User: The target is the sugar fermentation stimulation protein homolog from Thermoplasma.

Target sequence: MRFEGLIGARILKRINRFAVQIDVEGRTELAHLHDPGRLLEIVYPGNEVLVRRTDGPKLKWRIEFGKINGRYVLIDSGLHSDIARRFLPEGAVPEVRVGRKRIDFRYGDDYIEVKGCTLMANGIAMFPDAPTKRGLEHLKTLETLASSGYRSHVMMIITRDDVRCFYPNFETDPKFAEAFLRLVPAYVKAHFLTFGFDGLYLRYAGSIGLCADVGHGTNGRL

Starting minibinder: MSRRPRRRTRRATLAEAAAIVRRALASGRYSYHSMEFDGRLIIQILDDETGEIVEQIYVNDSRRRR

Co-folded model of the target and the binder:
């Protein structure tokens, strides 16, 4: 995925979970932060971000990337479904209703829920970065679909490439984490795709597995 | 050129798909990703410099051609 029109900026102050005051080209501006995570390791005063101008009715700037450990990671959850869709078969249907819930994609009898992941500790990618009632509800919907004879998938879009494996975040959301480990892989297939940013392109950097699955994993390599 | 190239889509047998992937990897310019949906193996060939999917391969039934 190619990113054009990115401008370097610095975080001055987080106003709320969706608005950040930035210094861009010597001007103090407000930028939209569209990510549900706490992002404590990225969104702090003095840190570098990459922003783009928007013509939206609200804020005129949008944060796309934040700097951590000498690299830029994508912190725009609005792009996760678009990234995931590139890896899906042609004809996958977006925004599918299942009762009163929505799942991100359907292809035939396959249902795919997409989650973004930026949190890492000691090379372990972790989700969620904030408590997620909706995330748990999506897992339960996927379980119900699997029990009804469908195929259920969770697709983790991991927007960094400095990770070895994935594990659910028990500290932040133990109920989600317990459900994840109970359902994967028995009811839900999990796909953990990693991505790195080079300043112009966000690129697929390989797939990883669960951290508990070590030593013998052949992760679809030739 | 100023336009983004469109990705190619093709159907192939498993043997043909494996040969395409092997050649792509040997060039040092490409990587691949694969997933199975609705009993169909789907392979993407990715340009390592741009991250663009340049080819998507729908794997046919390996026991019969066409």
């Amino acid at each position: 995925m190619r990113f054009e029109g990115l401008i370097g900026a610095r975080i001055l102050k987080r106003i709320n979970r969706f608005a950040v005051q930035i210094d861009v080209e010597g001007r103090t501006e407000l930028a939209h932060l569209h990510d549900p995570g706490r992002l404590l390791e990225i969104v702090y005063p003095g840190n570098e971000v990459l922003v783009r101008r928007t013509d939206g009715p609200k804020l005129k700037w949008r944060i796309e990337f934040g700097k951590i450990n000498g690299r830029y990671v994508l912190i725009d959850s609005g792009l996760h479904s678009d990234i995931a869709r590139r890896f899906l078969p042609e004809g996958a249907v977006p925004e599918v209703r299942v009762g009163r819930k929505r799942i991100d994609f359907r292809y035939g009898d396959d249902y795919i829920e997409v989650k973004g992941c930026t949190l890492m500790a000691n090379g372990i990618a972790m989700f969620p970065d904030a408590p997620t009632k909706r995330g748990l509800e999506h897992l339960k919907t996927l379980e119900t679909l699997a029990s009804s004879g469908y195929r259920s998938h969770v697709m983790m879009i991991i927007t960094r490439d400095d990770v070895r494996c994935f594990y659910p975040n028990f500290e932040t959301d133990p109920k989600f984490a317990e459900a994840f480990l109970r359902l994967v892989p028995a009811y839900v297939k999990a796909h953990f795709l990693t991505f790195g940013f080079d300043g112009l392109y966000l690129r697929y950097a390989g797939s990883i597995g669960l951290c508990a699955d070590v030593g013998h994993g052949t992760n679809g390599r030739l | 050129m100023s336009r983004r190239p469109r990705r190619r889509t093709r159907r192939a047998t498993l043997a043909e798909a494996a040969a395409i992937v092997r050649r792509a990897l040997a060039s040092g310019r490409y990587s691949y990703h694969s997933m199975e949906f609705d009993g169909r193996l789907i392979i993407q060939i990715l340009d390592d410099e741009t991250g663009e999917i340049v080819e998507q391969i729908y794997v046919n039934d390996s026991r019969r051609r066409r």

Reply: All structures and binding outcomes here are computed predictions, not measurements.

User: The binder's His33 lies against target Phe87, Leu193 and Tyr204, and hydrogen-bonds to that tyrosine. Which way does affinity move with H33L?

Reply: Upward, in the prediction, making this the best design so far. Leu33 keeps those neighbours but gives up the hydrogen bond. This largely nonpolar patch probably suits a hydrocarbon better than a polar ring.

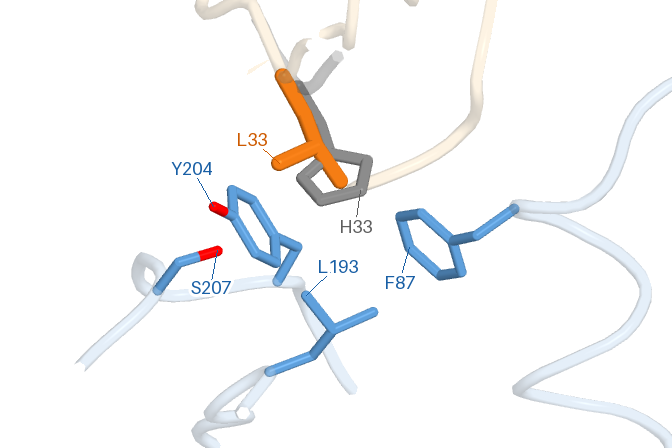
H33L beside target Phe87, Leu193 and Tyr204, with the old side chain gray, the new one orange and target residues blue. These views use one predicted model apiece and draw its polar contacts as dashes; the description keeps to bonds found in a majority of the models.

User: Binder Phe37 sits among target Leu88, Pro89, Tyr107, Ile112 and His153. Binder Leu46 touches target Phe87 and Tyr204, and binder Ile53 meets target Arg86 and Phe87. Briefly, how do F37V, L46F and I53V change binding?

Reply: They erode predicted binding severely. No reliable pose emerges, so contacts cannot explain the loss. Valine may be too small to replace the ring, but any of these mutations could contribute.

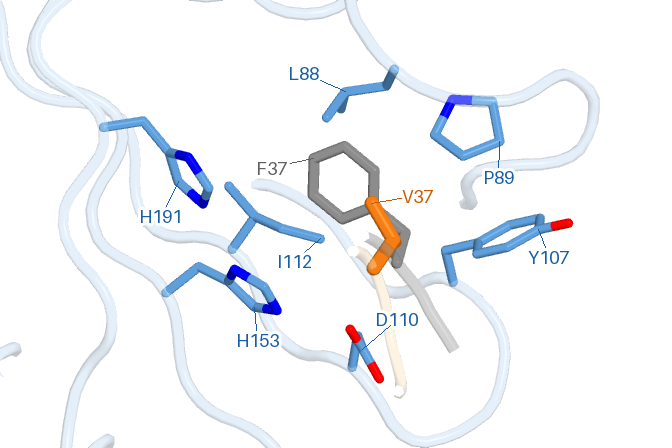
F37V near target Pro89, Tyr107 and Ile112, with the variant laid onto the earlier design's pose.

User: The binder's Glu52 forms a salt bridge with target Arg86 and hydrogen-bonds to the backbone of target Met1. Does E52L, with L33M and F37L at those two packing sites, strengthen or weaken the complex?

Reply: It weakens the modelled complex greatly. Binder Met33 loses target Leu193, binder Leu37 loses target Leu88, and binder Leu52 has no lasting partner. A new salt bridge from binder Glu36 to target Lys189 apparently cannot offset the poorer packing and the lost charge pair.

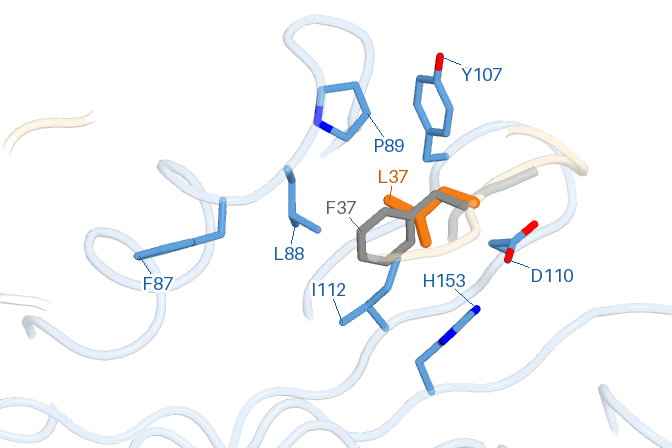
F37L among target Leu88, Pro89, Tyr107, Ile112 and His153.

User: In a binder loop, Asp38 touches target Tyr107, pairs with target Arg151 and makes a backbone hydrogen bond to target Asp110. Binder Pro5 makes no lasting contact. Suppose P5S and D38V accompany F37M. Is binding predicted to drop?

Reply: Yes, it is predicted to drop steeply. The binder cannot be placed with confidence. Losing its Phe37 ring is again a plausible cause, though not an isolated one.

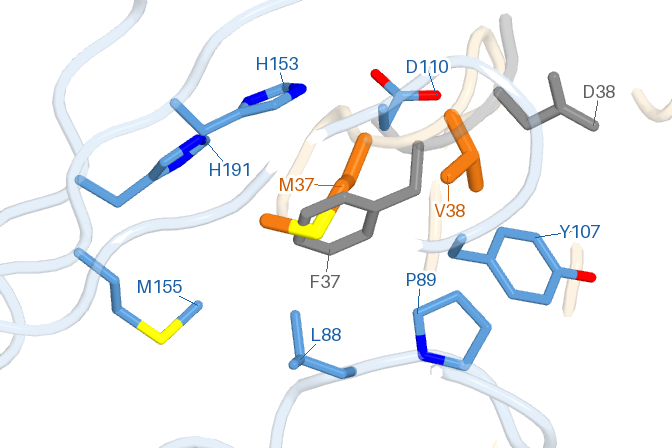
F37M and D38V near target Tyr107, Asp110 and His153.

User: Binder Gly39 only grazes target Arg151. Is G39N, with F37M and L46F, tolerated without loss of affinity?

Reply: No, much of the predicted affinity is lost, and the pose is uncertain. Every variant replacing binder Phe37 so far fares badly, suggesting that its pocket prefers a broad aromatic ring, although each carries other mutations.

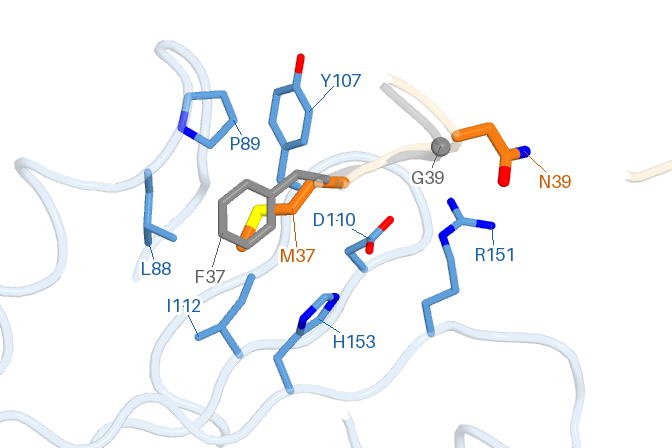
F37M and G39N near target Tyr107, Arg151 and His153.

User: Binder Ile42, on a strand, rests on target Pro89. What happens if we go with I42K, plus E52S at the salt bridge to target Arg86?

Reply: Predicted binding gets weaker. Binder Lys42 still touches target Pro89 and adds packing and a hydrogen bond at target Leu88, but binder Ser52 only brushes Arg86. The lost salt bridge, or a charge in nonpolar surroundings, may be responsible.

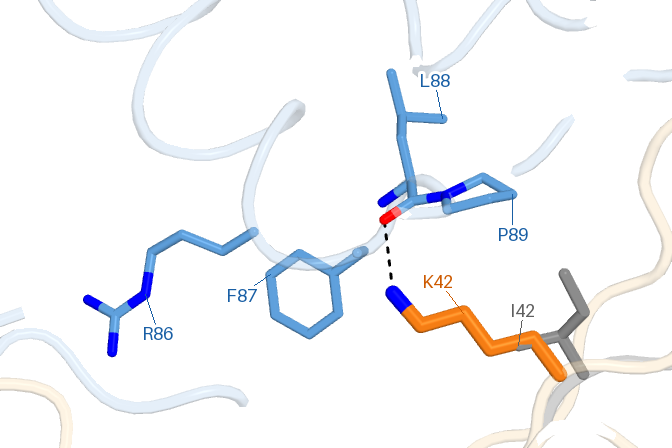
I42K beside target Leu88 and Pro89.

User: Gly51, in a binder loop, just reaches target Arg203. Which way does affinity move with G51W?

Reply: Sharply downward, by prediction. There is no dependable pose to read contacts from. The bulky indole may not fit, or the loop may need a backbone shape that glycine adopts more easily.

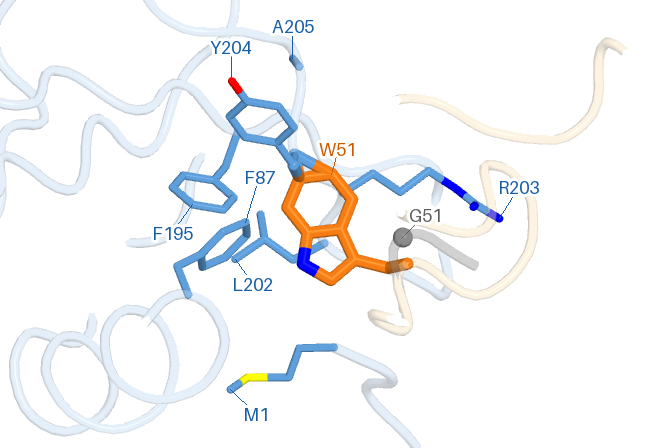
G51W near target Phe195, Arg203 and Tyr204.

User: Binder Met35, on the same strand as Leu33 and Phe37, contacts target Phe87, Met155 and His191. How does M35Q change binding?

Reply: It erodes predicted binding heavily, leaving no trustworthy pose. In this design, a polar amide may substitute poorly for methionine's nonpolar packing.

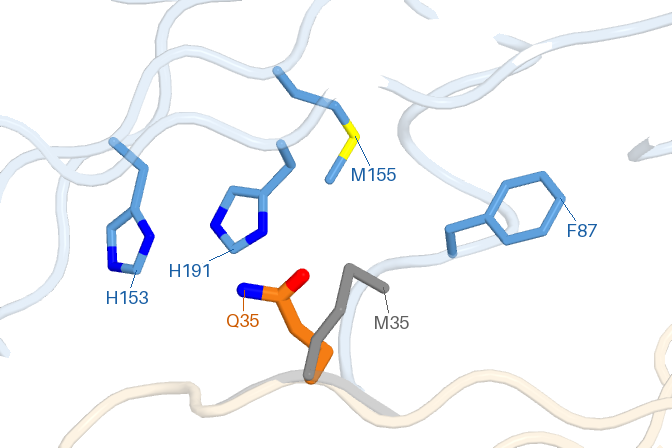
M35Q near target Phe87, Met155 and His191, with the variant laid onto the earlier design's pose.

User: Binder Asp38 pairs with target Arg151 but also lies near the negative target Asp110. Binder Glu49 skims target Asp198, Tyr201 and Arg203. Do D38G and E49R strengthen or weaken the complex?

Reply: They strengthen the predicted complex and join H33L in the best design so far. Binder Gly38 loses the salt bridge but keeps the backbone hydrogen bond to target Asp110, while binder Arg49 stays peripheral. Relief of charge repulsion or an easier turn could explain the gain, though neither mutation is tested alone.

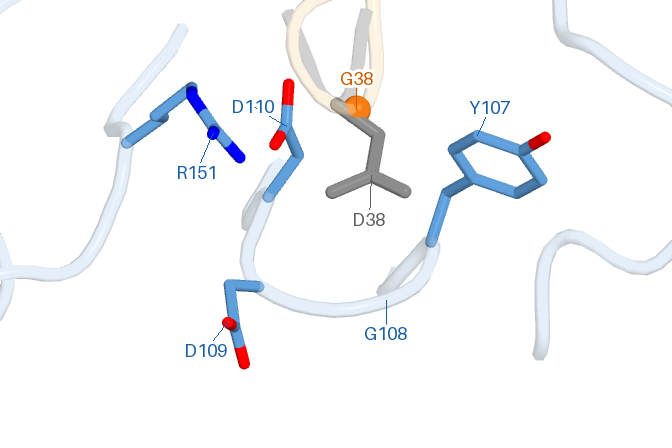
D38G beside target Tyr107, Asp110 and Arg151.

User: The binder's Met1 grazes the target's N-terminal residues, its Thr9 touches target Glu90, and its Asp48 makes a backbone hydrogen bond to target Arg203. With M1V, T9I and D48N, is binding predicted to drop?

Reply: No, it is predicted to stay level, and the mutations are not kept. Binder Val1 has no stable contact, while Ile9 and Asn48 preserve the old interactions, which probably explains the indifference.

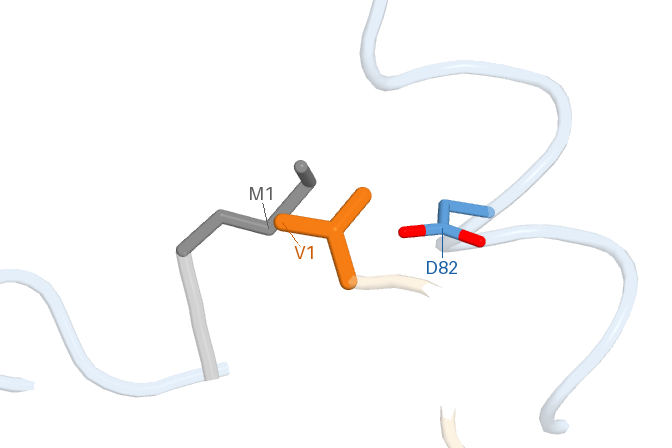
M1V near target Asp82, with the old binder laid onto the new pose.

User: Is D48N alone, at that bond to target Arg203, tolerated without loss of affinity?

Reply: Yes, with predicted affinity essentially unchanged, so it is not adopted. The bond persists, presumably because it uses the binder's backbone and does not need the charge.

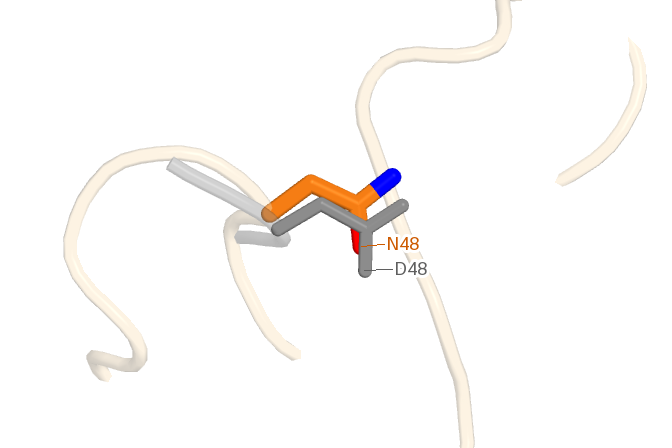
D48N, with no target residue close enough to be drawn.

User: What happens with D48T at the same spot, plus L46I where the binder meets target Phe87 and Tyr204?

Reply: Nothing really; computed binding is roughly unchanged, and the best design so far stands. Binder Thr48 keeps the backbone bond. Binder Ile46 retains target Tyr204 but loses Phe87, perhaps offset by binder Leu33 settling against target Leu193.

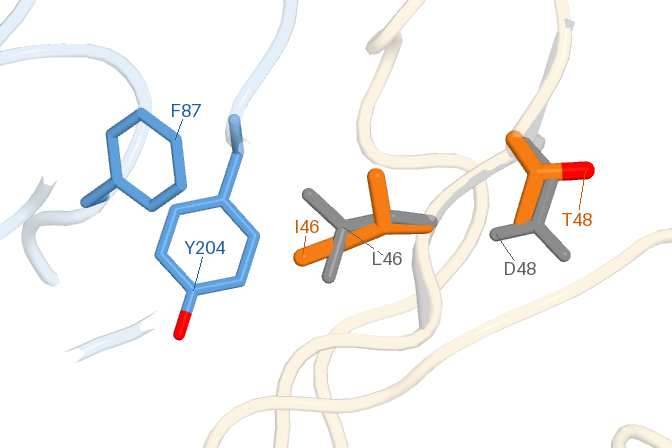
L46I and D48T with target Phe87 and Tyr204.

User: Binder Arg4 now lies near the like-charged target Arg85, and binder Met35 leans only on target His191. Which way does affinity move with R4M, M35Q and L46I?

Reply: Nowhere; the prediction stays put and nothing is carried forward. Binder Met4 lies along target Arg85 and Arg86, and binder Ile46 touches target Tyr204. Binder Gln35 hydrogen-bonds to target His191 and the Phe87 backbone. Satisfying the amide may make it acceptable here, so the earlier harm from M35Q seems to depend on the surrounding sequence.

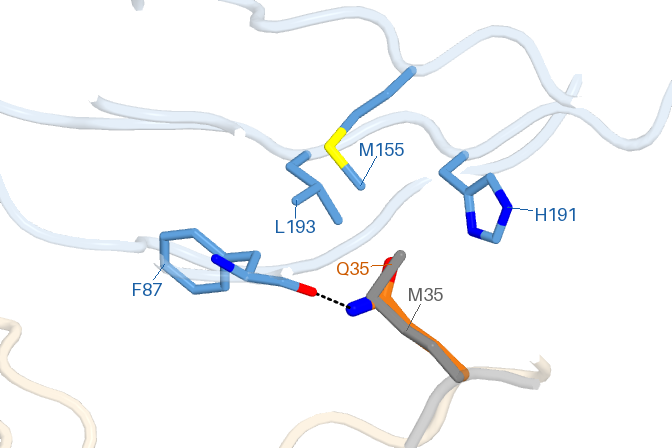
M35Q among target Phe87, Met155 and His191.

User: Binder Tyr58 rests on target Pro89 and hydrogen-bonds to the backbone of target Glu90. How does Y58T, with R4S near target Arg85, change binding?

Reply: It leaves predicted binding as is, and neither mutation is kept. Binder Thr58 loses steady contact, and binder Ser4 merely brushes target Arg86. Binder Gln56 now bonds to the Glu90 backbone, which may compensate.

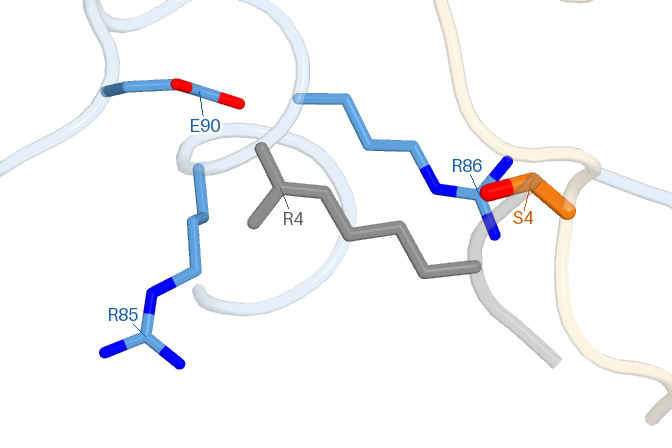
R4S near target Arg85, Arg86 and Glu90.

User: Binder Gln44, Leu46 and Ile53 all touch target Phe87, and Gln44 also hydrogen-bonds to its backbone. Do Q44N, L46I and I53V strengthen or weaken the complex?

Reply: They strengthen it in the prediction, and this becomes the best design so far. All three still touch Phe87, and Asn44 keeps the hydrogen bond. Binder Leu33 regains target Leu193, and binder Met35 regains target Phe87 and Met155. More compact side chains may let the sheet seat better, but no single mutation can take the credit.

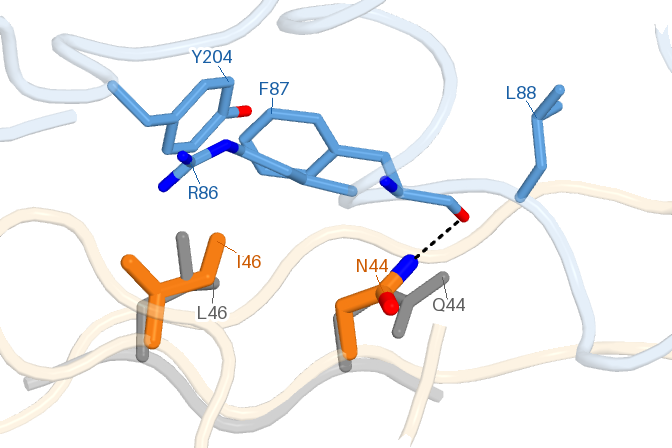
Q44N and L46I beside target Phe87 and Tyr204.

User: Binder Arg4 and the helix residue Ser27 now lack steady contacts, while Tyr58 still meets target Pro89 and Glu90. Assume R4M, S27T and Y58F are introduced. Is binding predicted to drop?

Reply: No, it is predicted to hold level, and the variant is set aside. Binder Met4 touches target Arg85 and Arg86, while binder Thr27 has no lasting partner. Binder Phe58 lies against target Pro89 and Glu90 without the hydrogen bond, suggesting that the hydroxyl is dispensable.

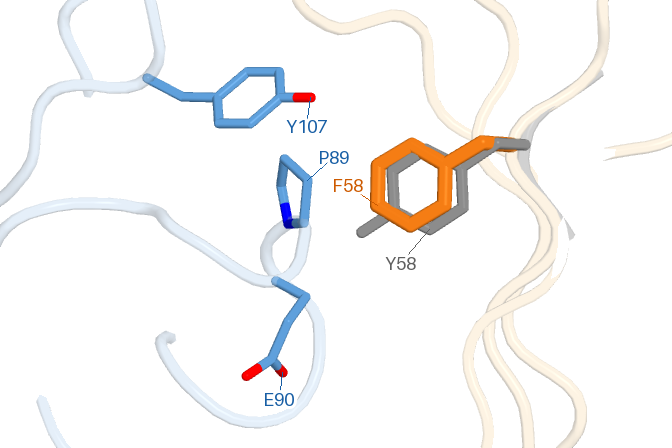
Y58F beside target Pro89, Glu90 and Tyr107.

User: Binder Leu33 spans target Phe87, Leu193 and Tyr204, binder Gly51 grazes target Arg203, and binder Tyr58 covers target Pro89. Are L33V, G51L and Y58E tolerated without loss of affinity?

Reply: No, predicted affinity is lost. Binder Val33 reaches only target Phe87, and binder Glu58 has no steady partner. Binder Leu51 packs widely, including against target Ile83, Phe195 and Tyr204, but its neighbours Asp48 and Thr50 lose their holds on target Arg203 and Tyr201. Thinner packing at position 33 and a disturbed loop may outweigh the new contacts.

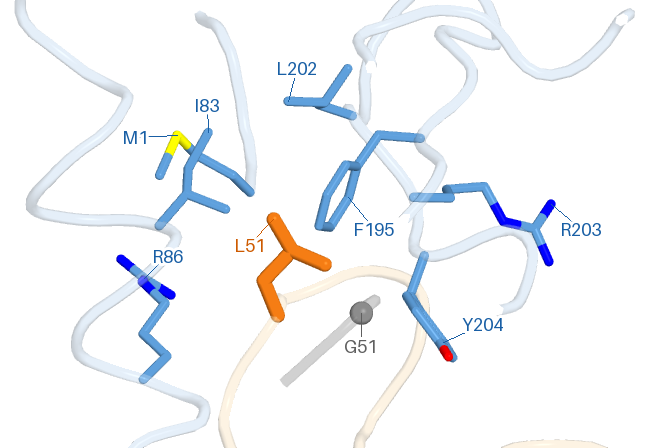
G51L among target Ile83, Arg86, Phe195, Arg203 and Tyr204.

User: Which design is best overall?

Reply: The one carrying H33L, D38G, Q44N, L46I, E49R and I53V, which is predicted to bind far better than the start, with a confidently modelled interface.

Final sequence: MSRRPRRRTRRATLAEAAAIVRRALASGRYSYLSMEFGGRLIINIIDDRTGEVVEQIYVNDSRRRR

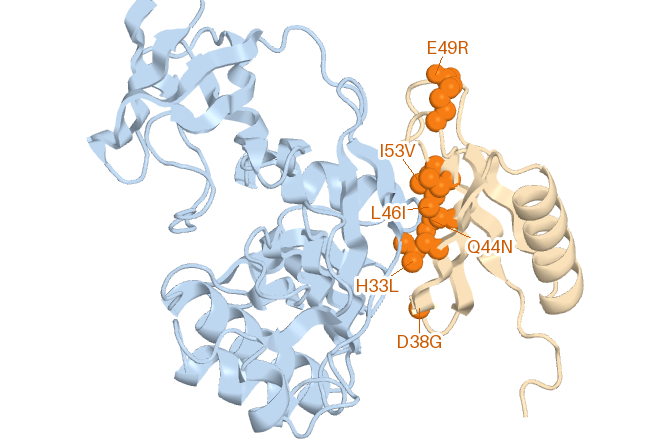
The whole final complex, with the target pale blue, the binder pale orange and side chains that differ from the start as orange spheres.

User: What does this target want from a binder?

Reply: The predictions favor a nonpolar strand face. Binder Leu33 covers target Phe87, Leu193 and Tyr204, binder Met35 reaches target Met155 and His191, and the binder's aromatic Phe37 fills the pocket around target Pro89, Tyr107 and Ile112. As a group, the binder's compact Asn44, Ile46 and Val53 suit target Phe87, with the amide bonding to its backbone.

At the edges, they favor binder Gly38 beside target Asp110, tested only with Arg49, and binder Glu52 opposite target Arg86. Binder position 48 bonds through its backbone and accepts other small polar residues, while positions 4 and 58 tolerate some change.

They argue against replacing the binder's Phe37, shortening Leu33, enlarging Gly51, or putting lysine at 42 while removing Glu52, though most of that evidence comes from combined mutations. Glutamine at binder position 35 is risky, tolerated in one setting and very costly in another.